Side-chain changes in a nanobody designed against barrier-to-autointegration factor

The target is barrier-to-autointegration factor: MSSTSQKHRDFVAEPMGEKPVGSLAGIGDVLGRKLEEKGFDKAYVVLGQFLVLRKDEELFREWLKETCGANAKQSRDCSGCLREWCDAFL

The starting nanobody, numbered sequentially along its chain, is: QVQLVESGGGLVQAGGSLRLSCAASGRTDGIFIMGWFRQAPGKEREFVAVVFLSVGITDYAHSVKGRFTISRDNAKNTVYLQMNSLKPEDTAVYYCAVFRGNPRVGVRQYWGQGTQVTVSS

The two are predicted to dock like this:
């Protein structure tokens, strides 16, 4: 059974372009604002960090927690969303 | 499209220091991350340090935190890695990497040729 949200499916359905960081699964208004305050306003900036850390997605999830306060579910949703996007478009 | 020029590697005794540099040229608009990776013989390439250029936020691999410092000069699109308290385990080829945003596809990665760092005991 898939646990993916509609937000996840919408994000991975097309190239991300200039989509805001809040388009990522797991990143709502609160986390998105915190990321934007630190300069991570676009989804592709967060993708960059994901690619830097992709051999160890747990490190990416720790970075999210430290950077914007993501909990375990939010960070897993975000990393899974980015992983699926990469599989489809990279 | 992006050319990377690395320098600063070499042979150093354990406990010593080295400073690596990497200058990016060519199509540098849209570079948003610059950083360093390393690969020891027989091992996979691993993350070392990164800086997010728009905000200056840095991140480090756990094994180098507190010993290595990444810094940058945005006017020259140059990143530096100050490596202190070097250990034999830091021996590797160090690669500069840049990540450039492309609105149509997201991100492209560019890699330097690598510079050898050897730490003798």
């Amino acid at each position: 059974m898939s646990s993916t949200s509609q937000k996840h499916r919408d994000f991975v359905a097309e190239p991300m372009g200039e989509k805001p960081v809040g388009s990522l699964a797991g990143i709502g208004d609160v986390l998105g604002r915190k990321l934007e305050e630190k300069g991570f306003d676009k989804a592709y900036v967060v993708l960059g960090q994901f690619l830097v850390l992709r051999k160890d997605e747990e490190l990416f999830r720790e970075w999210l927690k430290e950077t914007c306060g993501a909990n375990a579910k939010q960070s897993r949703d975000c990393s899974g969303c980015l992983r699926e996007w990469c599989d489809a478009f990279l | 499209q992006v050319q990377l020029v690395e320098s600063g590697g070499g042979l150093v005794q354990a406990g010593g220091s080295l400073r690596l540099s990497c200058a990016a040229s060519g199509r540098t608009d849209g570079i948003f991350i610059m950083g360093w990776f390393r690969q020891a013989p027989g091992k996979e390439r691993e993350f070392v340090a990164v800086v997010f250029l728009s905000v200056g936020i840095t991140d480090y691999a756990h094994s180098v935190k507190g010993r290595f410092t990444i810094s940058r000069d945005n006017a020259k699109n140059t990143v530096y890695l100050q490596m202190n308290s070097l250990k034999p385990e830091d021996t590797a080829v160090y690669y500069c990497a840049v990540f450039r945003g492309n609105p149509r596809v997201g991100v492209r990665q560019y890699w330097g040729q690598g510079t050898q760092v050897t730490v003798s005991s």

All structures and outcomes here come from computation, and none has been measured experimentally.

In trial 1, assuming the binder acquires D59H+V107G, the complex is predicted to be much less stable. In the starting design, CDR2 residue D59 hydrogen-bonds to target Q49, and CDR3 residue V107 rests against target Y44, L47 and L51. The variant cannot be placed reliably. Glycine leaves no side chain to cover that hydrophobic patch, and histidine may not reproduce the hydrogen bond, so either change could be responsible. The starting design remains the incumbent, the best design so far.

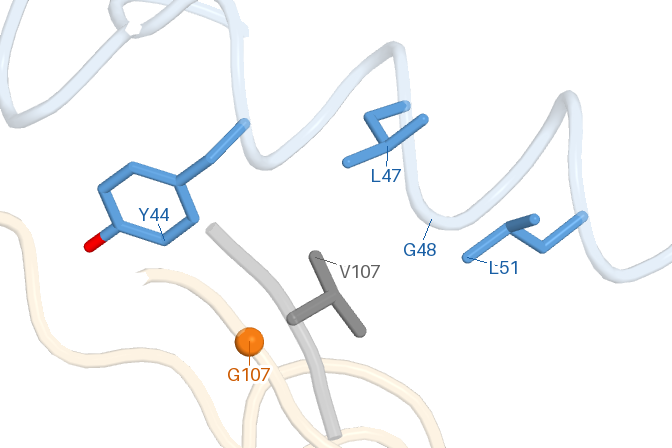
V107G, overlaid on the earlier design's pose, near target Y44, L47, G48 and L51, with the old side chain gray, the new one orange and target residues blue. Throughout, dashed lines are the polar contacts of just the one model drawn; the text follows the consensus of the predictions, so the two can differ.

In trial 2, the expected effect of F32Y+F52M is weaker binding. The incumbent's F32, in CDR1, lies against target Y44, V45 and G48, while its F52, in CDR2, meets target F40 and Q49. The variant's position is uncertain, so its contacts are unknown. Adding a hydroxyl to one ring and replacing the other with a flexible chain may each disturb a close fit. Neither change is kept.

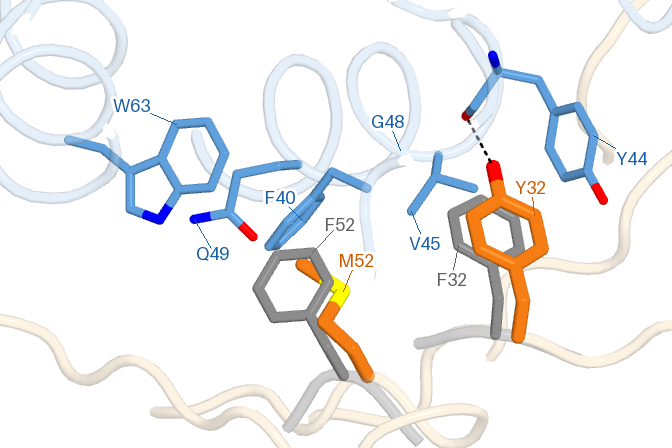
F32Y+F52M with target F40, Y44, V45, G48, Q49 and W63.

Trial 3 tests G106Y, and predicted binding is weakened relative to the incumbent. Binder G106, in CDR3, only grazes target Y44, and the tyrosine variant has no dependable placement. The site may lack room for a ring, or the loop may need the backbone freedom of glycine. G106 stays.

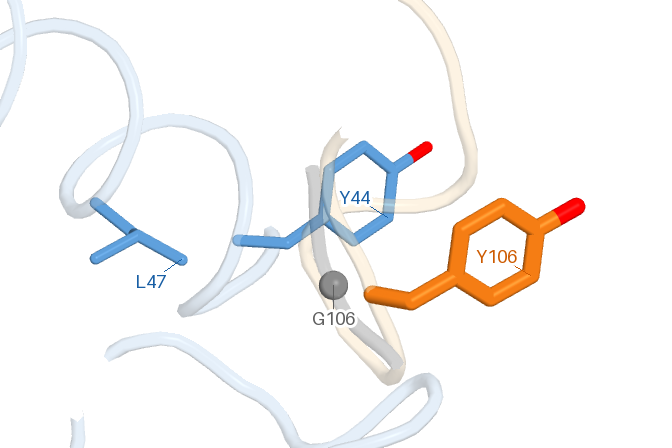
G106Y, overlaid on the earlier design's pose, near target Y44 and L47.

Trial 4 introduces F52Y+N102D: a much better binder, by prediction. Binder Y52 keeps the phenylalanine's contacts with target F40 and Q49, reaches target V45 and adds a hydrogen bond to Q49. Position 102, in CDR3, has no consistent contact with the target as either residue. Elsewhere, binder F99 gains target G48 and binder P103 loses target E18. Tyrosine offers the more visible explanation, since it joins a flat hydrophobic face to a polar tip, but an indirect effect of D102 cannot be excluded. Both changes enter the incumbent.

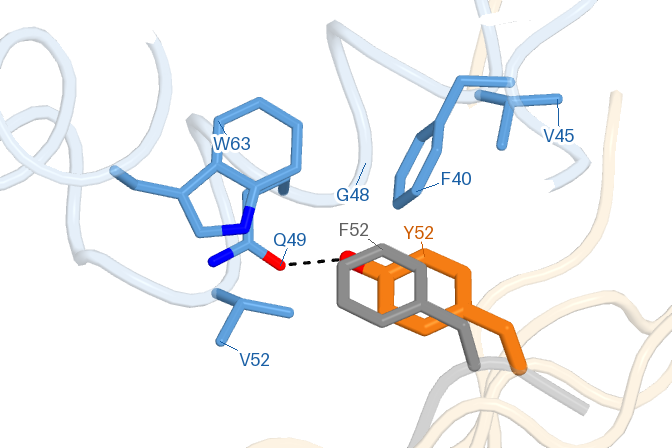
F52Y with target F40, V45, G48, Q49, V52 and W63.

Trial 5 modifies the binder through Y52W+R104T, and its computed affinity falls sharply. Binder W52 still touches target F40, V45 and Q49 but makes no hydrogen bond. CDR3 position 104 stays peripheral, brushing target P15 as arginine, and P15 and G17 as threonine. Binder I33, F47 and I57 lose contact with target V52, L53 and K38, respectively, which suggests that the larger ring may push neighboring parts of the interface apart. The incumbent is retained.

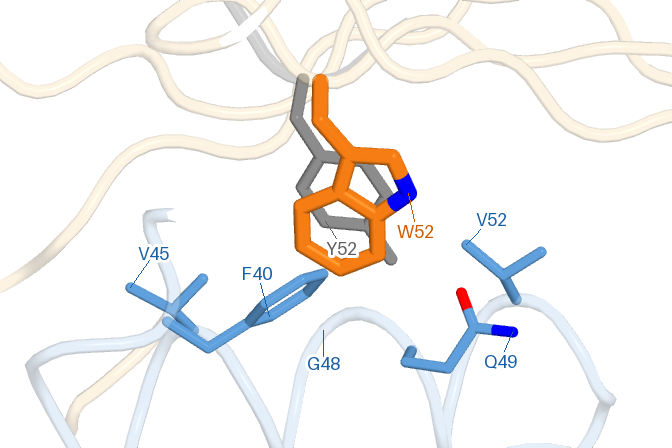
Y52W with target F40, V45, G48, Q49 and V52.

In trial 6, if the binder takes on S54K+G101P, the modelled complex becomes more stable. In CDR2, S54 scarcely reaches target G39, whereas the long, positive K54 forms a salt bridge with target D41. In CDR3, P101 turns a marginal contact with target Y44 into a close one and may also stiffen the loop. Binder E44, in the framework, gains a salt bridge with target R54, and binder V105 meets target L90, although binder I33 loses target V52. Both changes plausibly contribute, and they are carried forward together.

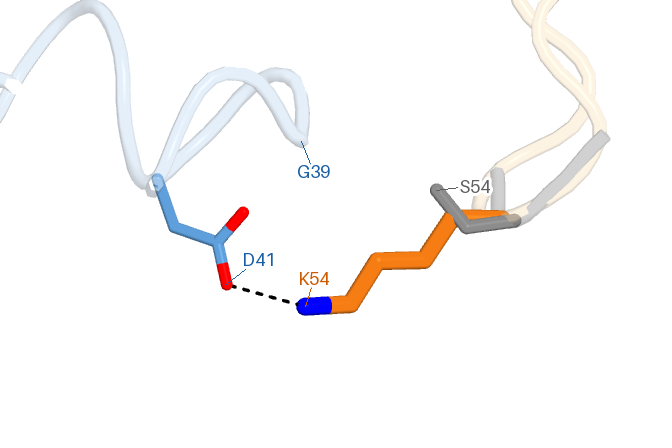
S54K with target G39 and D41.

In trial 7, the predicted effect of Y52I+I57Q is much weaker binding. Binder I52 touches target G48, Q49 and V52, giving up the tyrosine's contacts with F40 and V45 and its hydrogen bond. In CDR2, Q57 loses the isoleucine's contact with target K38 and only skims target Q49. The binder shifts, gaining some contacts but separating its F32, F37 and E44 from target V45, V52 and R54, respectively. A branched side chain may be unable to stand in for the ring at 52. Both changes are dropped.

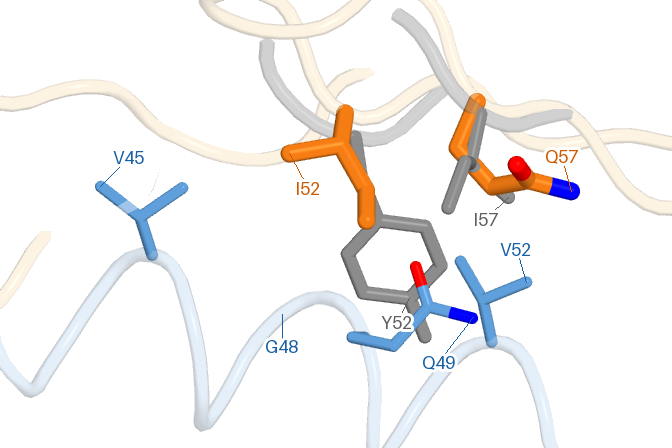
Y52I+I57Q, with the old binder overlaid on the new pose, near target V45, G48, Q49 and V52.

Trial 8 tests P101D, and computed binding is greatly weakened relative to the incumbent. Binder D101 still lies against target Y44, but it brings a negative charge close to target E18. Binder V105 loses target L90, while binder I33 regains target V52. Charge repulsion is a likely cause, perhaps compounded by the loss of proline's constraint on CDR3. P101 stays.

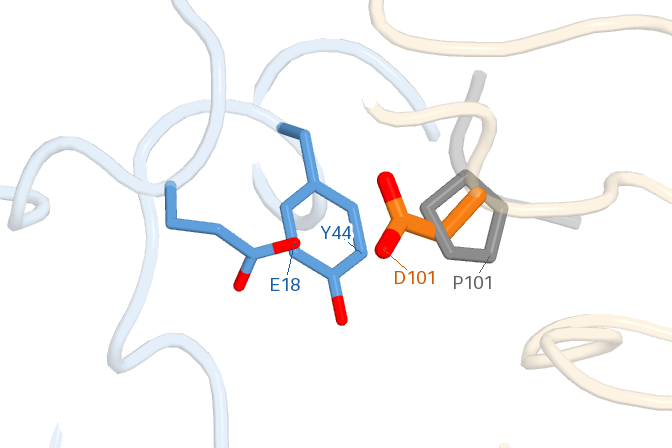
P101D with target E18 and Y44.

Trial 9 introduces V50N+V105A: a worse binder, by prediction. The incumbent's V50, in CDR2, sits against target V52, and its V105, in CDR3, against target L90. The polar N50 only brushes target Q49 and V52, and the short A105 only brushes target L47, W85 and L90. Binder V55 gains target K38, but binder Y52 loses target V45, and the hydrogen bonds from binder D59 to target Q49 and from binder R45 to target R54 disappear. Thinner hydrophobic contact at both sites probably contributes, and the valines are kept.

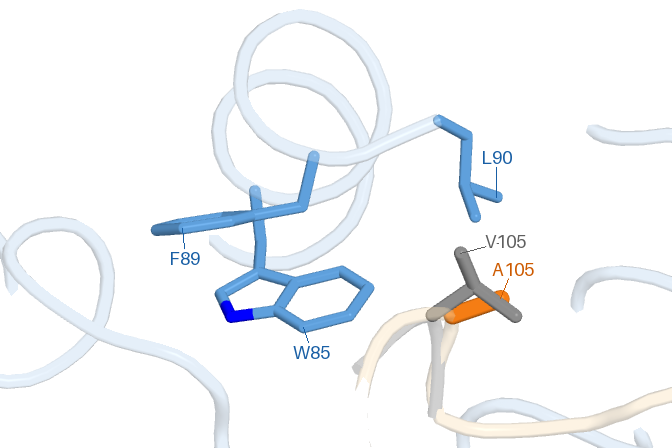
V105A with target W85, F89 and L90.

Trial 10 modifies the binder through F32A+I33Y, and its expected affinity drops steeply. In the incumbent's CDR1, F32 covers target Y44, V45 and G48, and I33 also lies on G48. The variant yields no trustworthy arrangement. Because target G48 has no side chain, its helix allows a close approach, which could suffer both from removing one ring and from inserting another next door. The incumbent stands.

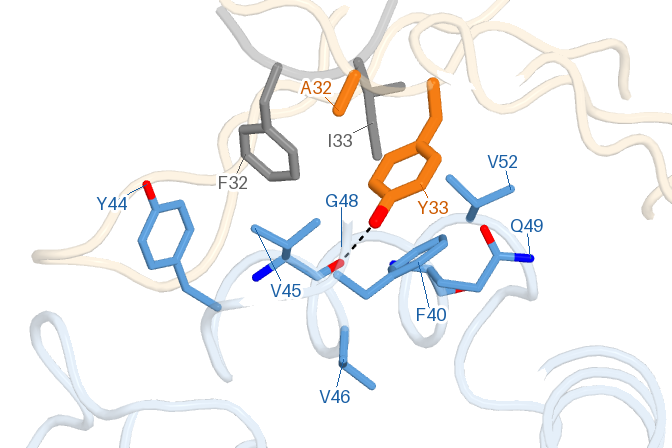
F32A+I33Y with target F40, Y44, V45, V46, G48, Q49 and V52.

In trial 11, assuming the binder acquires G106M+V107M, the complex is predicted to be far less stable. Binder G106 lies lightly against target M16, Y44, L47 and W85, whereas M106 only grazes target L90. Binder M107 keeps target L47 and L51 but loses the valine's contact with Y44. Binder I33 regains target V52, but binder V105 leaves target L90 and the salt bridge from binder E44 to target R54 breaks. Together with G106Y, this suggests that bulk suits this stretch of CDR3 poorly. Neither methionine is kept.

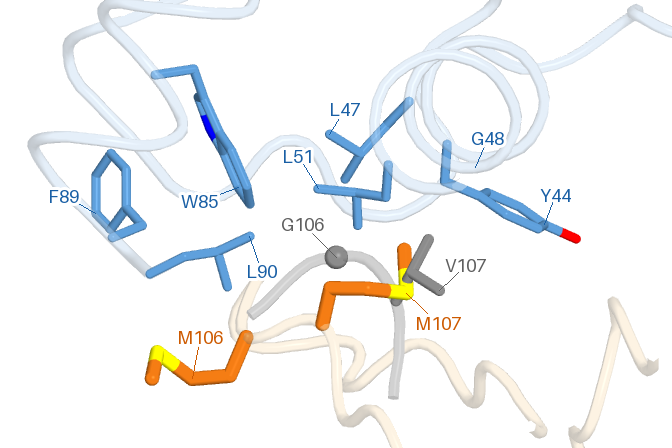
G106M+V107M with target Y44, L47, G48, L51, W85, F89 and L90.

In trial 12, the computed effect of I57T is stronger binding. Where binder I57 simply rests on target K38, T57 hydrogen-bonds to that residue's backbone and touches target F40. Threonine remains branched but adds a hydroxyl, which appears to suit a site where exposed backbone adjoins an aromatic ring. Nearby, binder Y52 gains a hydrogen bond to the backbone of target Q49, and binder K54 and V55 settle against target D41 and K38. The backbone hydrogen bond between binder R45 and target R54 is lost. The gain belongs to this single change, which joins the incumbent.

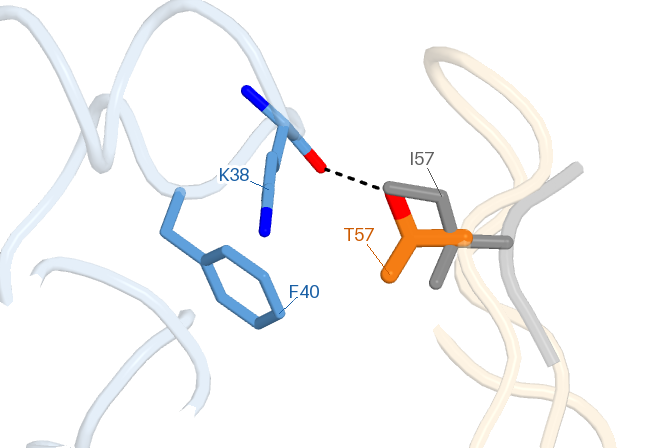
I57T with target K38 and F40.

Trial 13 tests F32Y+F99M, and modelled binding is greatly weakened relative to the incumbent. Binder Y32 keeps target Y44 and V45 and hydrogen-bonds to the Y44 backbone, but loses G48. In CDR3, F99 lies on target G48 and V52, while M99 exchanges V52 for L51. Binder R45 recovers its hydrogen bond with target R54. The added bonds apparently do not make up for a poorer fit along the target helix. F32Y has now featured in two predicted losses, though never alone, and both phenylalanines stay.

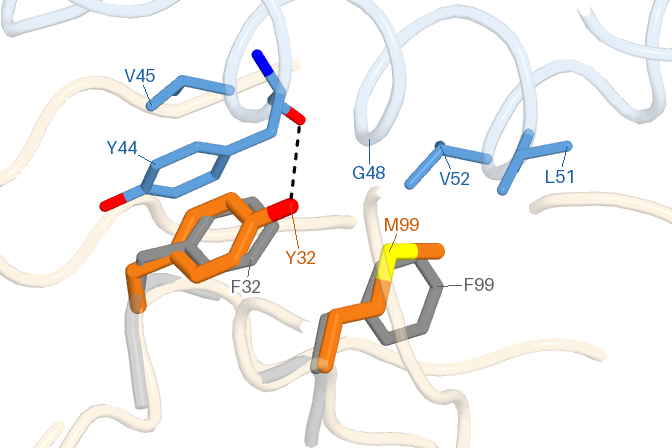
F32Y+F99M with target Y44, V45, G48, L51 and V52.

Trial 14 introduces Y52F+V105L: no appreciable change in predicted binding. Binder F52 keeps target F40, V45 and Q49 while losing both hydrogen bonds to Q49, and binder L105 meets target L90 as valine does. Unless leucine offsets a loss, the ring at 52 matters more here than its hydroxyl. This cautions against crediting the gain in trial 4 to a hydrogen bond alone. The incumbent is unchanged.

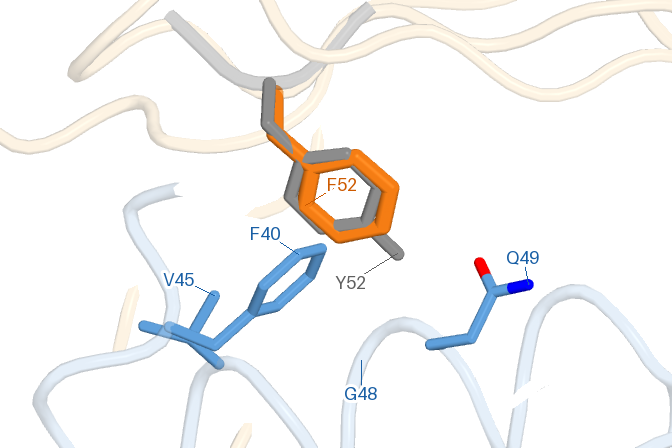
Y52F with target F40, V45, G48 and Q49.

Trial 15 modifies the binder through Y52L+F99Y, and its predicted affinity falls markedly. Binder L52 touches target G48 and Q49 but loses F40, V45 and both hydrogen bonds. Binder Y99 leaves target G48 and V52 and makes only slight contact with L51. The binder shifts, with the same gains and losses elsewhere as in trial 7. Both trials put a branched aliphatic residue at 52, which points to that position, although the hydroxyl at 99 may add to the cost. Neither change is adopted.

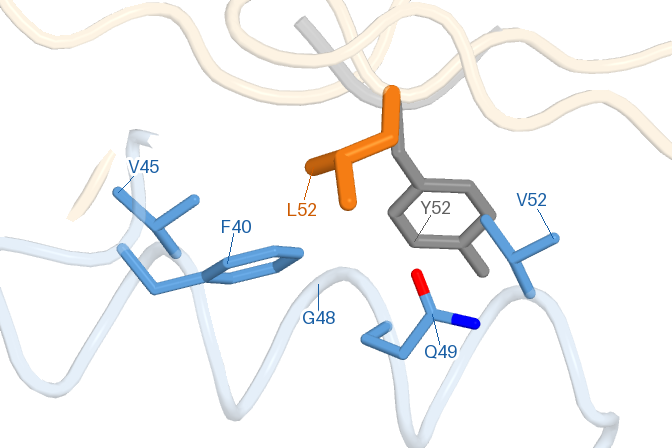
Y52L, with the old binder overlaid on the new pose, near target F40, V45, G48, Q49 and V52.

In trial 16, if the binder takes on Y52M+V105Y, the computed complex becomes much less stable. Binder M52 touches target V45 and G48 but loses F40 and Q49, including the hydrogen bonds. Binder Y105 gives up target L90 for glancing contacts with P15 and F89. Binder F47 and T57 also lose target L53 and F40, respectively. Methionine seems a poor substitute for the ring, and tyrosine may be too large at 105. The incumbent is retained.

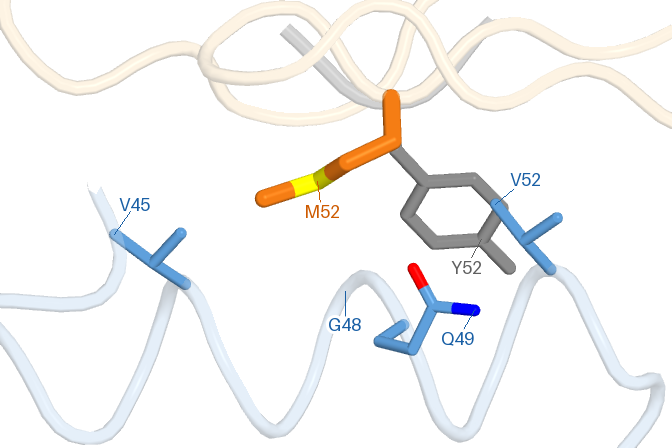
Y52M, with the old binder overlaid on the new pose, near target V45, G48, Q49 and V52.

The best design overall comes from trial 12 and carries F52Y+S54K+I57T+G101P+N102D. It has a confidently modelled interface and is predicted to bind much more strongly than the starting design.

Its sequence is: QVQLVESGGGLVQAGGSLRLSCAASGRTDGIFIMGWFRQAPGKEREFVAVVYLKVGTTDYAHSVKGRFTISRDNAKNTVYLQMNSLKPEDTAVYYCAVFRPDPRVGVRQYWGQGTQVTVSS

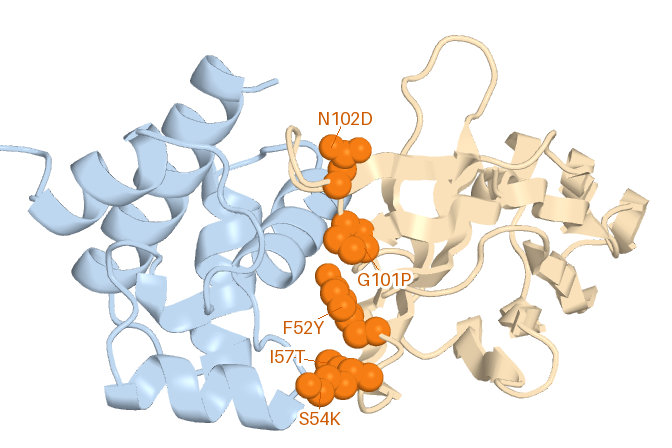
The whole final complex, with the target pale blue, the binder pale orange and side chains that differ from the start as orange spheres.

The predictions favor close, mostly hydrophobic coverage of the target helix from Y44 to L53. On the binder, this comes from F32 and F99 over target G48, supported by I33, from F37, F47 and V50 against target V52, and from V107 against target Y44, L47 and L51. Binder position 52 fares best with a six-membered aromatic ring, tyrosine or possibly phenylalanine, facing target F40, V45 and Q49. The binder's CDR3 appears to suit proline at 101, glycine at 106 and valine or leucine at 105, beside target L90.

Around this core, the predictions favor matched polar groups: binder K54 with target D41, T57 with the target K38 backbone, D59 with target Q49, and E44 with target R54. They disfavor a negative charge at binder position 101, near target E18, and bulk at 106. Less certainly, because these changes come only in pairs, they also disfavor aliphatic residues or tryptophan at binder position 52, replacement of F32 or F99, and trimming of the valines at 105 and 107.